The target was the OB domain-containing protein from Thermofilum.

Target sequence: MVEYVVDAFLKVKPEEVSPENILAEGPNYYLAIEWKGVILKARKLCVVGFVGEIRVRGRFTDVLVKSGEPYVTVRIWEERSRILEQTRVAEGAPVKVMGVLRVFRENPYITPVILRKVDSRYLEYFHRRMVEERDSIASYVRKLSGE

Starting nanobody binder, numbered sequentially like the target: QVQLVESGGGLVQAGDSLRLSCAASGRTRLPHGMGWFRQALGKEREFVAVISWNGDSTYYTDSVKGRFTISRDNAKNTVYLQMNSLKPEDTAVYYCARPRILTRDLLYAEEFYAYWGQGTQVTVSS

Structure prediction before any mutation:
């Protein structure tokens, strides 16, 4: 399969941010998504889902985000705690997260640049856009490879 | 959840051949590297063979080189171990295993493997 590095925030499902989709390649980690014969690789991710558990740790807070099972961990380091305070997230809230993939001991998490509440109707729109964007990227990549 | 199921073990004579299969299931369509390990009674589990996620690279422990061949069929999500010229010292429980994440590296040590099959017994009599 042809591999392509997406140099933008790739829309993904929370459950896709999981160890089996992590590719270690030299010093880098990517989230790898197979889509219609192309492997899309991304380090910047966008997800939507509902806030599950919020886990306060010493140096960071983990916000678990899910649309099914399993959830993705959104880790807010204490230096960036303003993101959490300004958003006022609570369990059950629908949210959008844009951030950078991180991996610790083969477990992925997202360090957010943006975390905000969204309207629940946004989730359906997001999923439609996700599919459209993956289709567009995969089509472009196949043209480049002469397929 | 990834599940691995070995098959193809049995009782054979020295010099015979067997083919082991390892069928994988899971949520991802991405191929992963796969390894075979074995454990003889009273011994530590040892590395046998590994194949890269795309099938381009293989590596074998010295005692099986030239006799064993690892291969894969990604359409069936299955890895095979063809064992030729079997010897009594090949008698063991054979396990297939898969790393937790994707890597291009060939992994020789069992600590790099997160998912394991139940094992299949291979017994080689004189």
């Amino acid at each position: 399969m042809v591999e392509y590095v997406v140099d933008a925030f790739l829309k993904v499902k929370p459950e896709e941010v999981s160890p089996e989709n992590i590719l270690a390649e030299g010093p880098n980690y990517y989230l790898a998504i197979e889509w219609k014969g192309v492997i899309l690789k991304a380090r910047k991710l966008c997800v939507v889902g509902f806030v599950g558990e919020i886990r306060v740790r010493g140096r960071f807070t983990d916000v678990l985000v899910k649309s099914g099972e399993p959830y993705v961990t959104v880790r807010i380091w204490e230096e960036r705690s303003r993101i959490l305070e300004q958003t006022r997230v609570a369990e059950g809230a629908p949210v959008k997260v844009m951030g950078v993939l991180r991996v610790f001991r083969e477990n992925p998490y997202i360090t957010p640049v943006i975390l905000r509440k969204v309207d629940s109707r946004y989730l359906e729109y997001f999923h439609r856009r996700m599919v459209e964007e993956r289709d567009s990227i995969a089509s472009y990549v196949r043209k480049l490879s002469g397929e | 959840q990834v599940q691995l199921v070995e098959s193809g073990g049995g009782l054979v004579q020295a010099g015979d051949s067997l083919r082991l299969s390892c069928a994988a299931s899971g949520r991802t369509r991405l191929p992963h590297g796969m390894g075979w390990f074995r454990q003889a009674l009273g011994k530590e589990r040892e590395f046998v063979a590994v194949i890269s996620w795309n099938g381009d690279s293989t590596y074998y422990t010295d005692s099986v080189k030239g006799r064993f061949t690892i291969s894969r069929d990604n359409a069936k999500n299955t890895v095979y171990l063809q064992m030729n010229s079997l010897k009594p010292e090949d008698t063991a429980v054979y396990y297939c295993a898969r790393p937790r994440i994707l890597t291009r590296d060939l992994l020789y040590a069992e600590e790099f493997y997160a998912y394991w099959g139940q094992g299949t017994q291979v017994t080689v009599s004189s």

All structures and changes in binding were computed, and none was measured.

In the first trial, Leu102Asn in the binder's CDR3 was expected to raise affinity. Leucine had rested against target Ile22 and Leu23, while its backbone hydrogen-bonded to those of Ile22 and Ala24. Asparagine kept that pairing and the Leu23 contact, and added hydrogen bonds to the backbone of target Glu20 and Ile22. A small amide probably suited these exposed backbone groups. This design became the reference, the best so far.

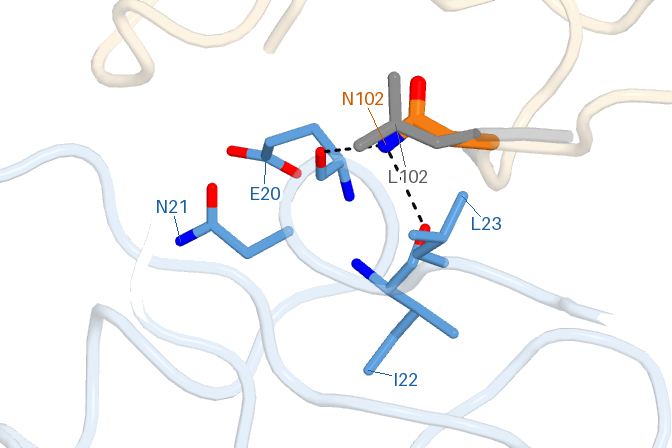
Leu102Asn near target Glu20, Asn21, Ile22 and Leu23, with the old side chain gray, the new one orange and target residues blue. In every panel, a dashed line is a polar contact in that particular model; some don't hold up in repeat predictions, and the text doesn't count them.

With Arg104Phe in CDR3, predicted binding got far worse. Arginine had formed salt bridges with target Glu3 and Glu25. Phenylalanine could form neither, and the binder adopted a different pose, with the ring against target Ala8, Glu133 and Ile137. The positive charge may have helped anchor the original pose.

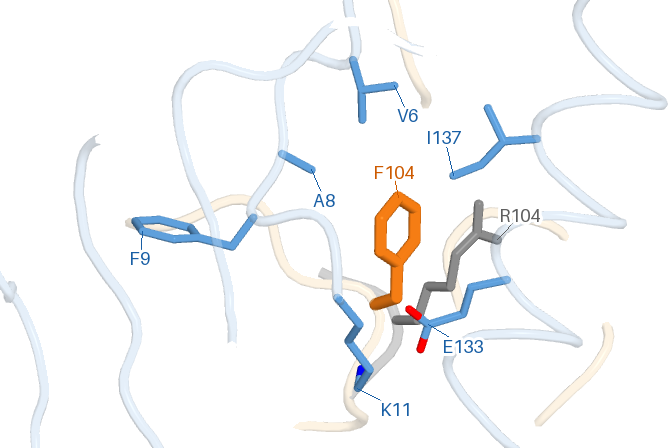
Arg104Phe near target Ala8, Glu133 and Ile137, with the old binder laid onto the new pose.

The Thr103Val mutant, altered in CDR3, was predicted to bind about as well as the reference. Both similarly sized side chains only grazed target Leu23 and Ala24, so the threonine hydroxyl apparently contributed little. Threonine stayed.

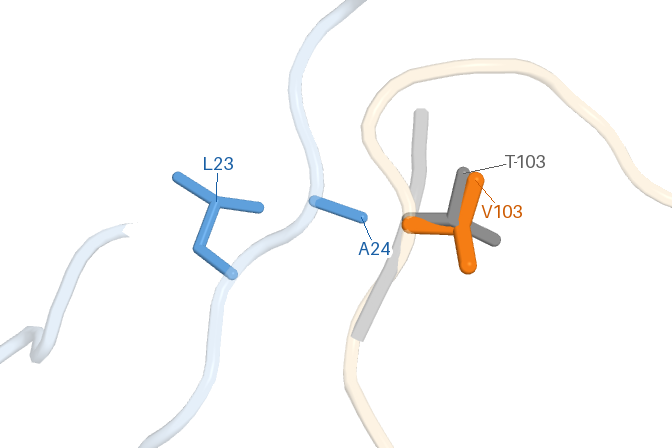
Thr103Val beside target Leu23 and Ala24.

Computed affinity following Ile101Leu in CDR3 turned out lower. Both isomers touched target Pro19, Ile22, Tyr29 and Glu106, but elsewhere binder Thr28 lost its hydrogen bond to target Asn21, and binder Trp53 left target Glu3 and Leu23. Isoleucine's branching near the backbone may have seated the binder better on this largely hydrophobic patch.

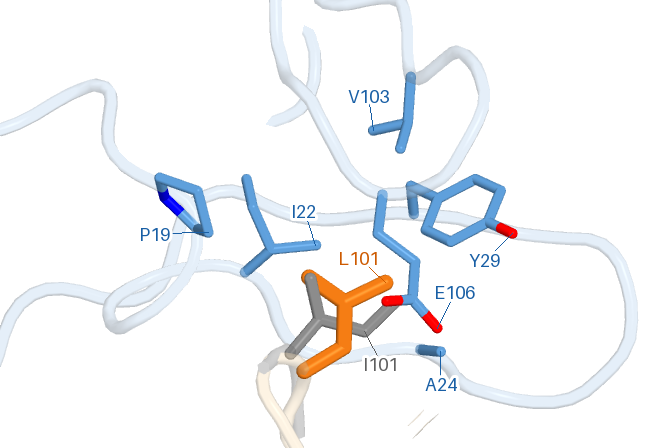
Ile101Leu among target Pro19, Ile22, Tyr29 and Glu106.

Arg29Phe in CDR1 was expected to lower affinity sharply. Arginine had formed a salt bridge with target Glu34, whereas phenylalanine found no lasting partner. Neighbouring binder Thr28 also lost contact with target Glu20 and Asn21, suggesting that the ring unsettled the loop.

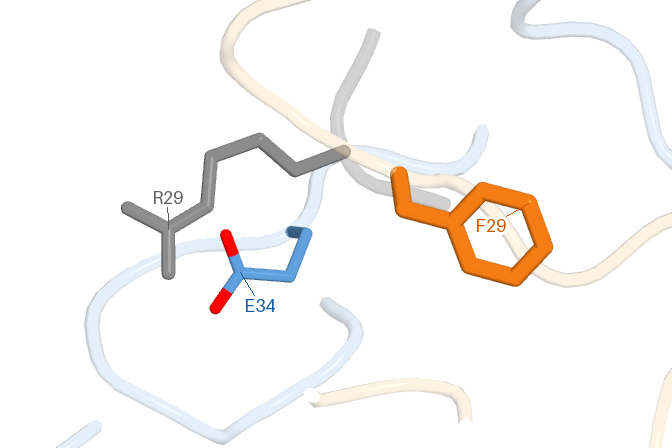
Arg29Phe near target Glu34.

When it came to Trp53Tyr in CDR2, modelled binding got better. Tryptophan had lain against target Glu3, Leu23 and Ile39. Tyrosine gave up Ile39 but added a hydrogen bond to Glu3, a plausible benefit of offering a hydroxyl to a carboxylate. Elsewhere, binder His32 gained contact with target Glu20, including a hydrogen bond to its backbone, while binder Asn102 lost its side-chain hydrogen bonds. The substitution joined the reference.

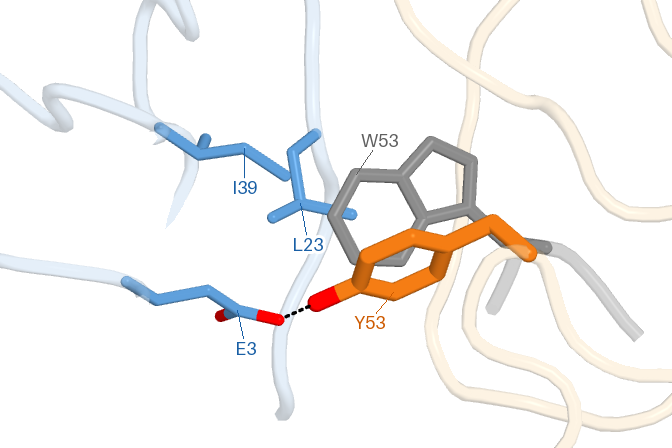
Trp53Tyr beside target Glu3, Leu23 and Ile39.

The Pro31Phe mutant, altered in CDR1, was predicted to bind far less avidly than the reference. Proline had made no consistent contact, and phenylalanine reached target Glu3, Leu23 and Ile39. However, binder Tyr53 lost its hydrogen bond to Glu3, and binder His32 left target Glu20. The ring may have crowded Tyr53, or the loop may have needed proline's rigidity.

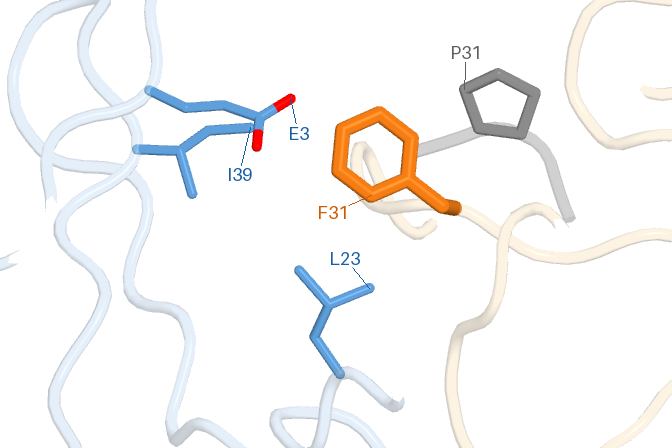
Pro31Phe near target Glu3, Leu23 and Ile39, with the old binder laid onto the new pose.

Predicted affinity following Arg29Ser in CDR1 came out lower. In this reference, arginine only brushed target Glu34, whereas serine hydrogen-bonded to target Asn21 and touched Ile33. These contacts did not explain the decline. Since phenylalanine had also fared poorly, a positive charge near the acidic Glu34 may have mattered even without a steady salt bridge.

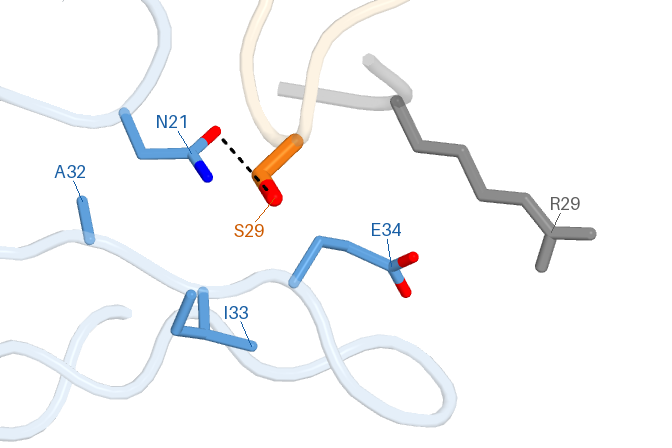
Arg29Ser near target Asn21, Ala32, Ile33 and Glu34.

Thr103Tyr in CDR3 was expected to raise affinity. Where threonine had hardly reached target Leu23 and Ala24, tyrosine lay against Ala24 and hydrogen-bonded to target Glu106. Its length and terminal hydroxyl probably supplied what neither threonine nor valine could. Tyr103 was carried forward.

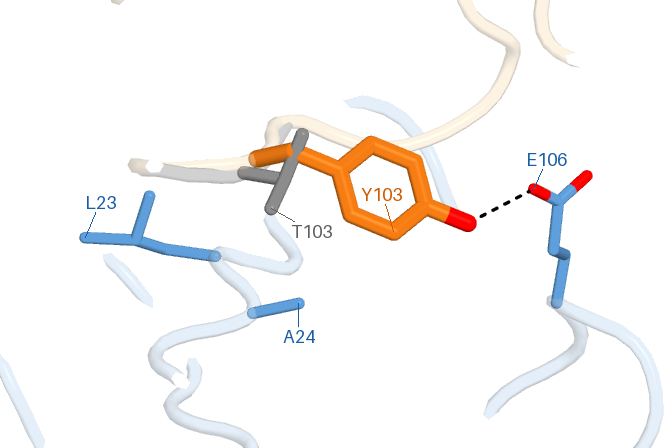
Thr103Tyr beside target Leu23, Ala24 and Glu106.

With Thr28Gln in CDR1, computed binding stayed about where it was. Threonine had touched target Glu20 and hydrogen-bonded to Asn21, while glutamine held neither. Those contacts seemed dispensable, although a new one between binder Leu30 and target Glu34 might have compensated. The reference kept threonine.

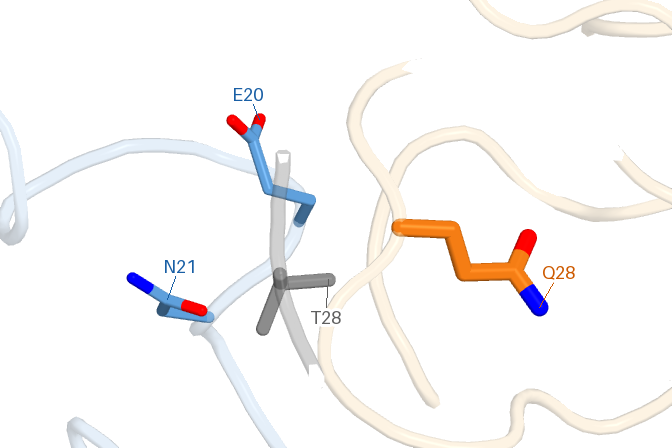
Thr28Gln near target Glu20 and Asn21.

The Arg104Asn mutant, altered in CDR3, was predicted to bind less avidly than the reference. Asparagine preserved the backbone hydrogen bond to target Ala24 and still touched Glu25, but the salt bridges to Glu3 and Glu25 disappeared. As with phenylalanine, losing the charge appeared costly, even though arginine had sat close to the target's positively charged Lys41.

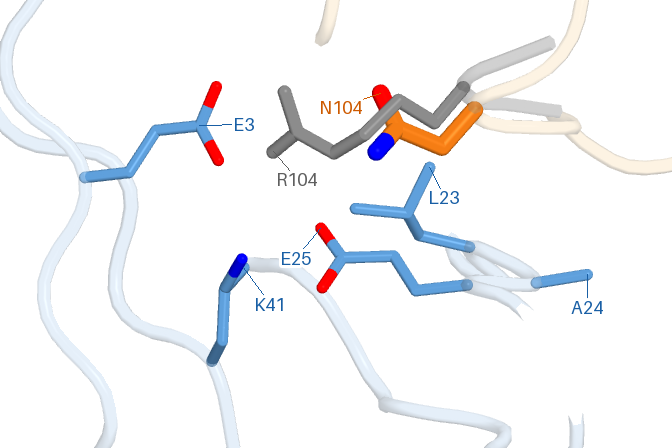
Arg104Asn near target Glu3, Ala24, Glu25 and Lys41.

Modelled affinity following Arg100Phe in CDR3 turned out much lower. Both residues lay against target Pro19 and Glu106, but only arginine hydrogen-bonded to Asn107. The salt bridge from binder Arg29 to target Glu34 was also lost. This polar, acidic site seemed to prefer a charged hydrogen-bond donor to a nonpolar ring.

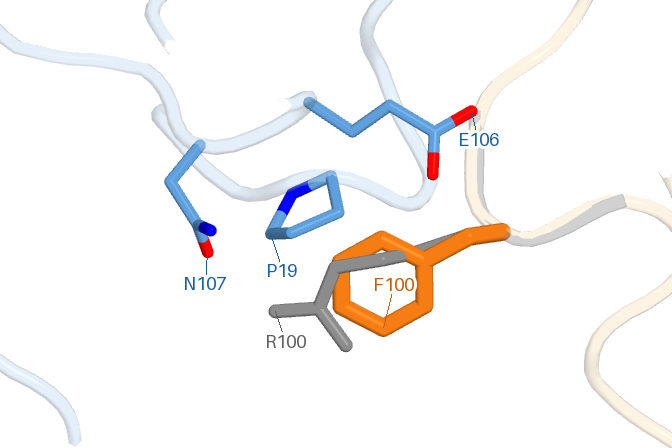
Arg100Phe beside target Pro19, Glu106 and Asn107.

Ile101Asn in CDR3 was expected to lower affinity greatly. Asparagine hydrogen-bonded to the backbone of target Pro19 and Glu106, but gave up isoleucine's nonpolar contacts with Pro19 and Tyr29. Binder Arg100 also traded its hydrogen bond to target Asn107 for a salt bridge with Glu106. Together with the milder decline for leucine, this suggested that the site required both hydrophobicity and the proper shape.

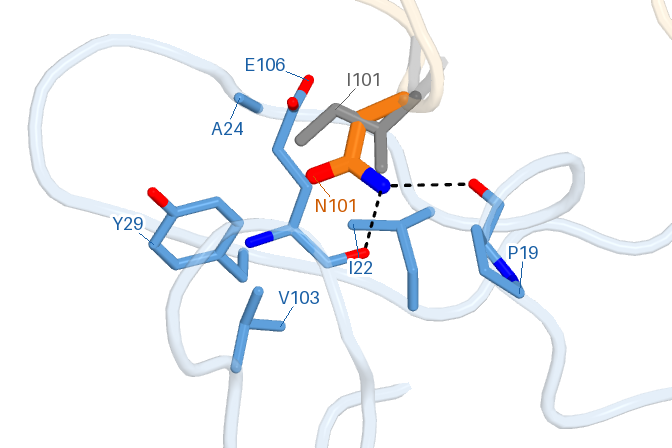
Ile101Asn among target Pro19, Ile22, Tyr29 and Glu106.

As for Thr28Gly in CDR1, predicted binding was essentially unchanged. Removing the side chain removed the contacts with target Glu20 and Asn21, and nothing replaced them. Like glutamine, glycine implied that this position contributed little. Threonine again stayed.

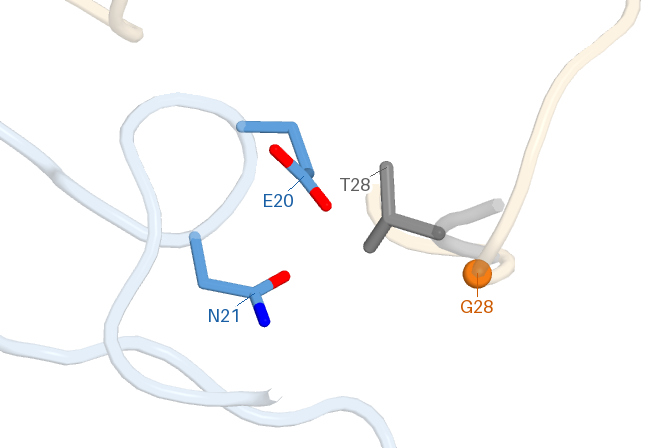
Thr28Gly near target Glu20 and Asn21.

The Leu30Val mutant, altered in CDR1, was predicted to bind more avidly than the reference. Leucine had touched target Ala32 and Ile39, and valine extended the contact to Ile33 and Glu34. The shorter hydrophobic side chain probably let the loop settle closer to these target strands. Val30 entered the reference.

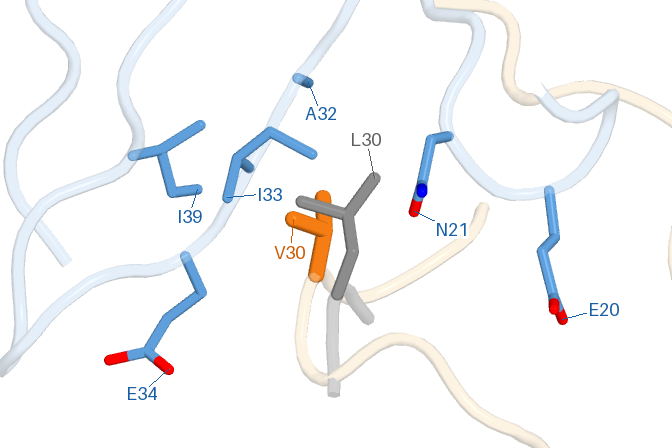
Leu30Val beside target Ala32, Ile33, Glu34 and Ile39.

Computed affinity following Tyr103Val in CDR3 came out lower. Valine merely skimmed target Leu23 and Ala24, losing tyrosine's close fit against Ala24 and its hydrogen bond to Glu106. The same valine had been harmless in place of threonine, presumably because there had then been little to lose.

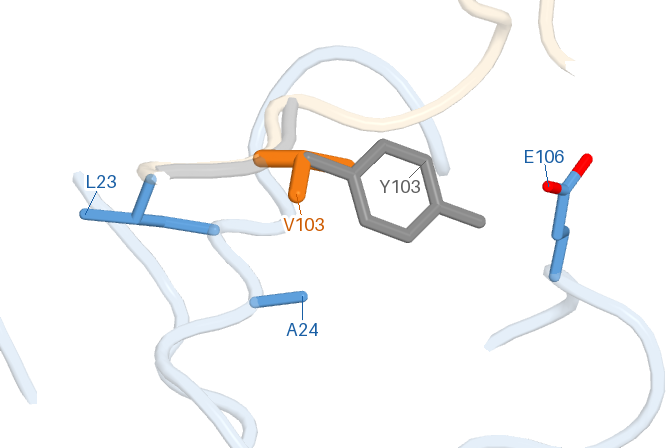
Tyr103Val near target Leu23, Ala24 and Glu106.

Val30Ser in CDR1 was expected to lower affinity severely. Serine left valine's site on target Ala32, Ile33, Glu34 and Ile39, and hydrogen-bonded to Asn21 instead. Binder Thr28, Arg29 and His32 all lost contacts as well. A hydrophobic residue here, whether valine or leucine, seemed to hold the loop against the target.

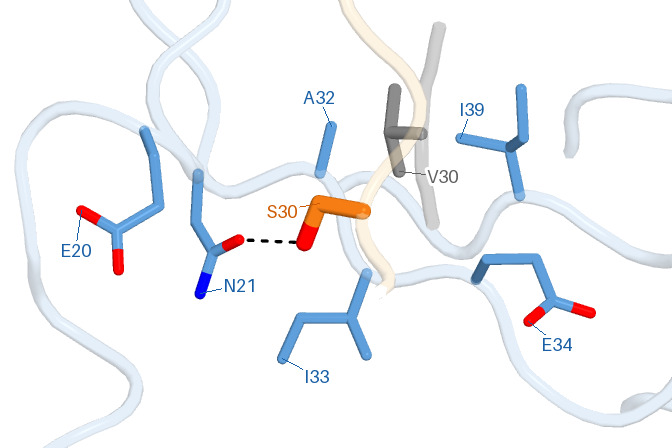
Val30Ser near target Asn21, Ala32, Ile33, Glu34 and Ile39.

The best design overall combined Leu30Val, Trp53Tyr, Leu102Asn and Thr103Tyr. It was predicted to bind far better than the starting nanobody, and its interface was modelled with confidence.

Final sequence: QVQLVESGGGLVQAGDSLRLSCAASGRTRVPHGMGWFRQALGKEREFVAVISYNGDSTYYTDSVKGRFTISRDNAKNTVYLQMNSLKPEDTAVYYCARPRINYRDLLYAEEFYAYWGQGTQVTVSS

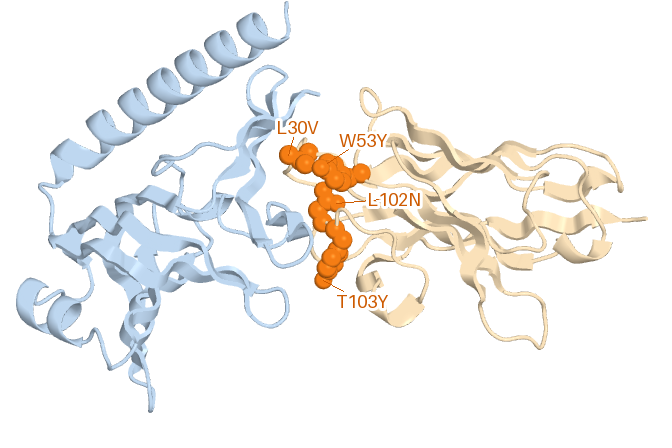
The final complex, with the target pale blue, the binder pale orange and side chains that differ from the start shown as orange spheres.

For this target, the predictions favored a CDR3 that paired its backbone with target Ile22 and Ala24, with asparagine preferred to leucine at binder position 102. They favored branched hydrophobic side chains at two sites: binder Ile101 against target Pro19, Ile22 and Tyr29, and binder Val30 against target Ala32, Ile33 and Ile39. The surrounding glutamates were best met by positive charges or hydroxyls, with binder Arg104 at Glu25, Arg29 near Glu34, Arg100 by Glu106 and Asn107, Tyr53 at Glu3 and Tyr103 at Glu106. Binder position 28 tolerated both substitutions tried.

The predictions argued against replacing those arginines with neutral residues, especially phenylalanine, and against putting that ring in place of binder Pro31. They also disfavored shrinking binder Tyr103 to valine, swapping Ile101 for leucine, or placing small polar residues at binder positions 30 and 101, where new hydrogen bonds did not appear to make up for lost hydrophobic contact.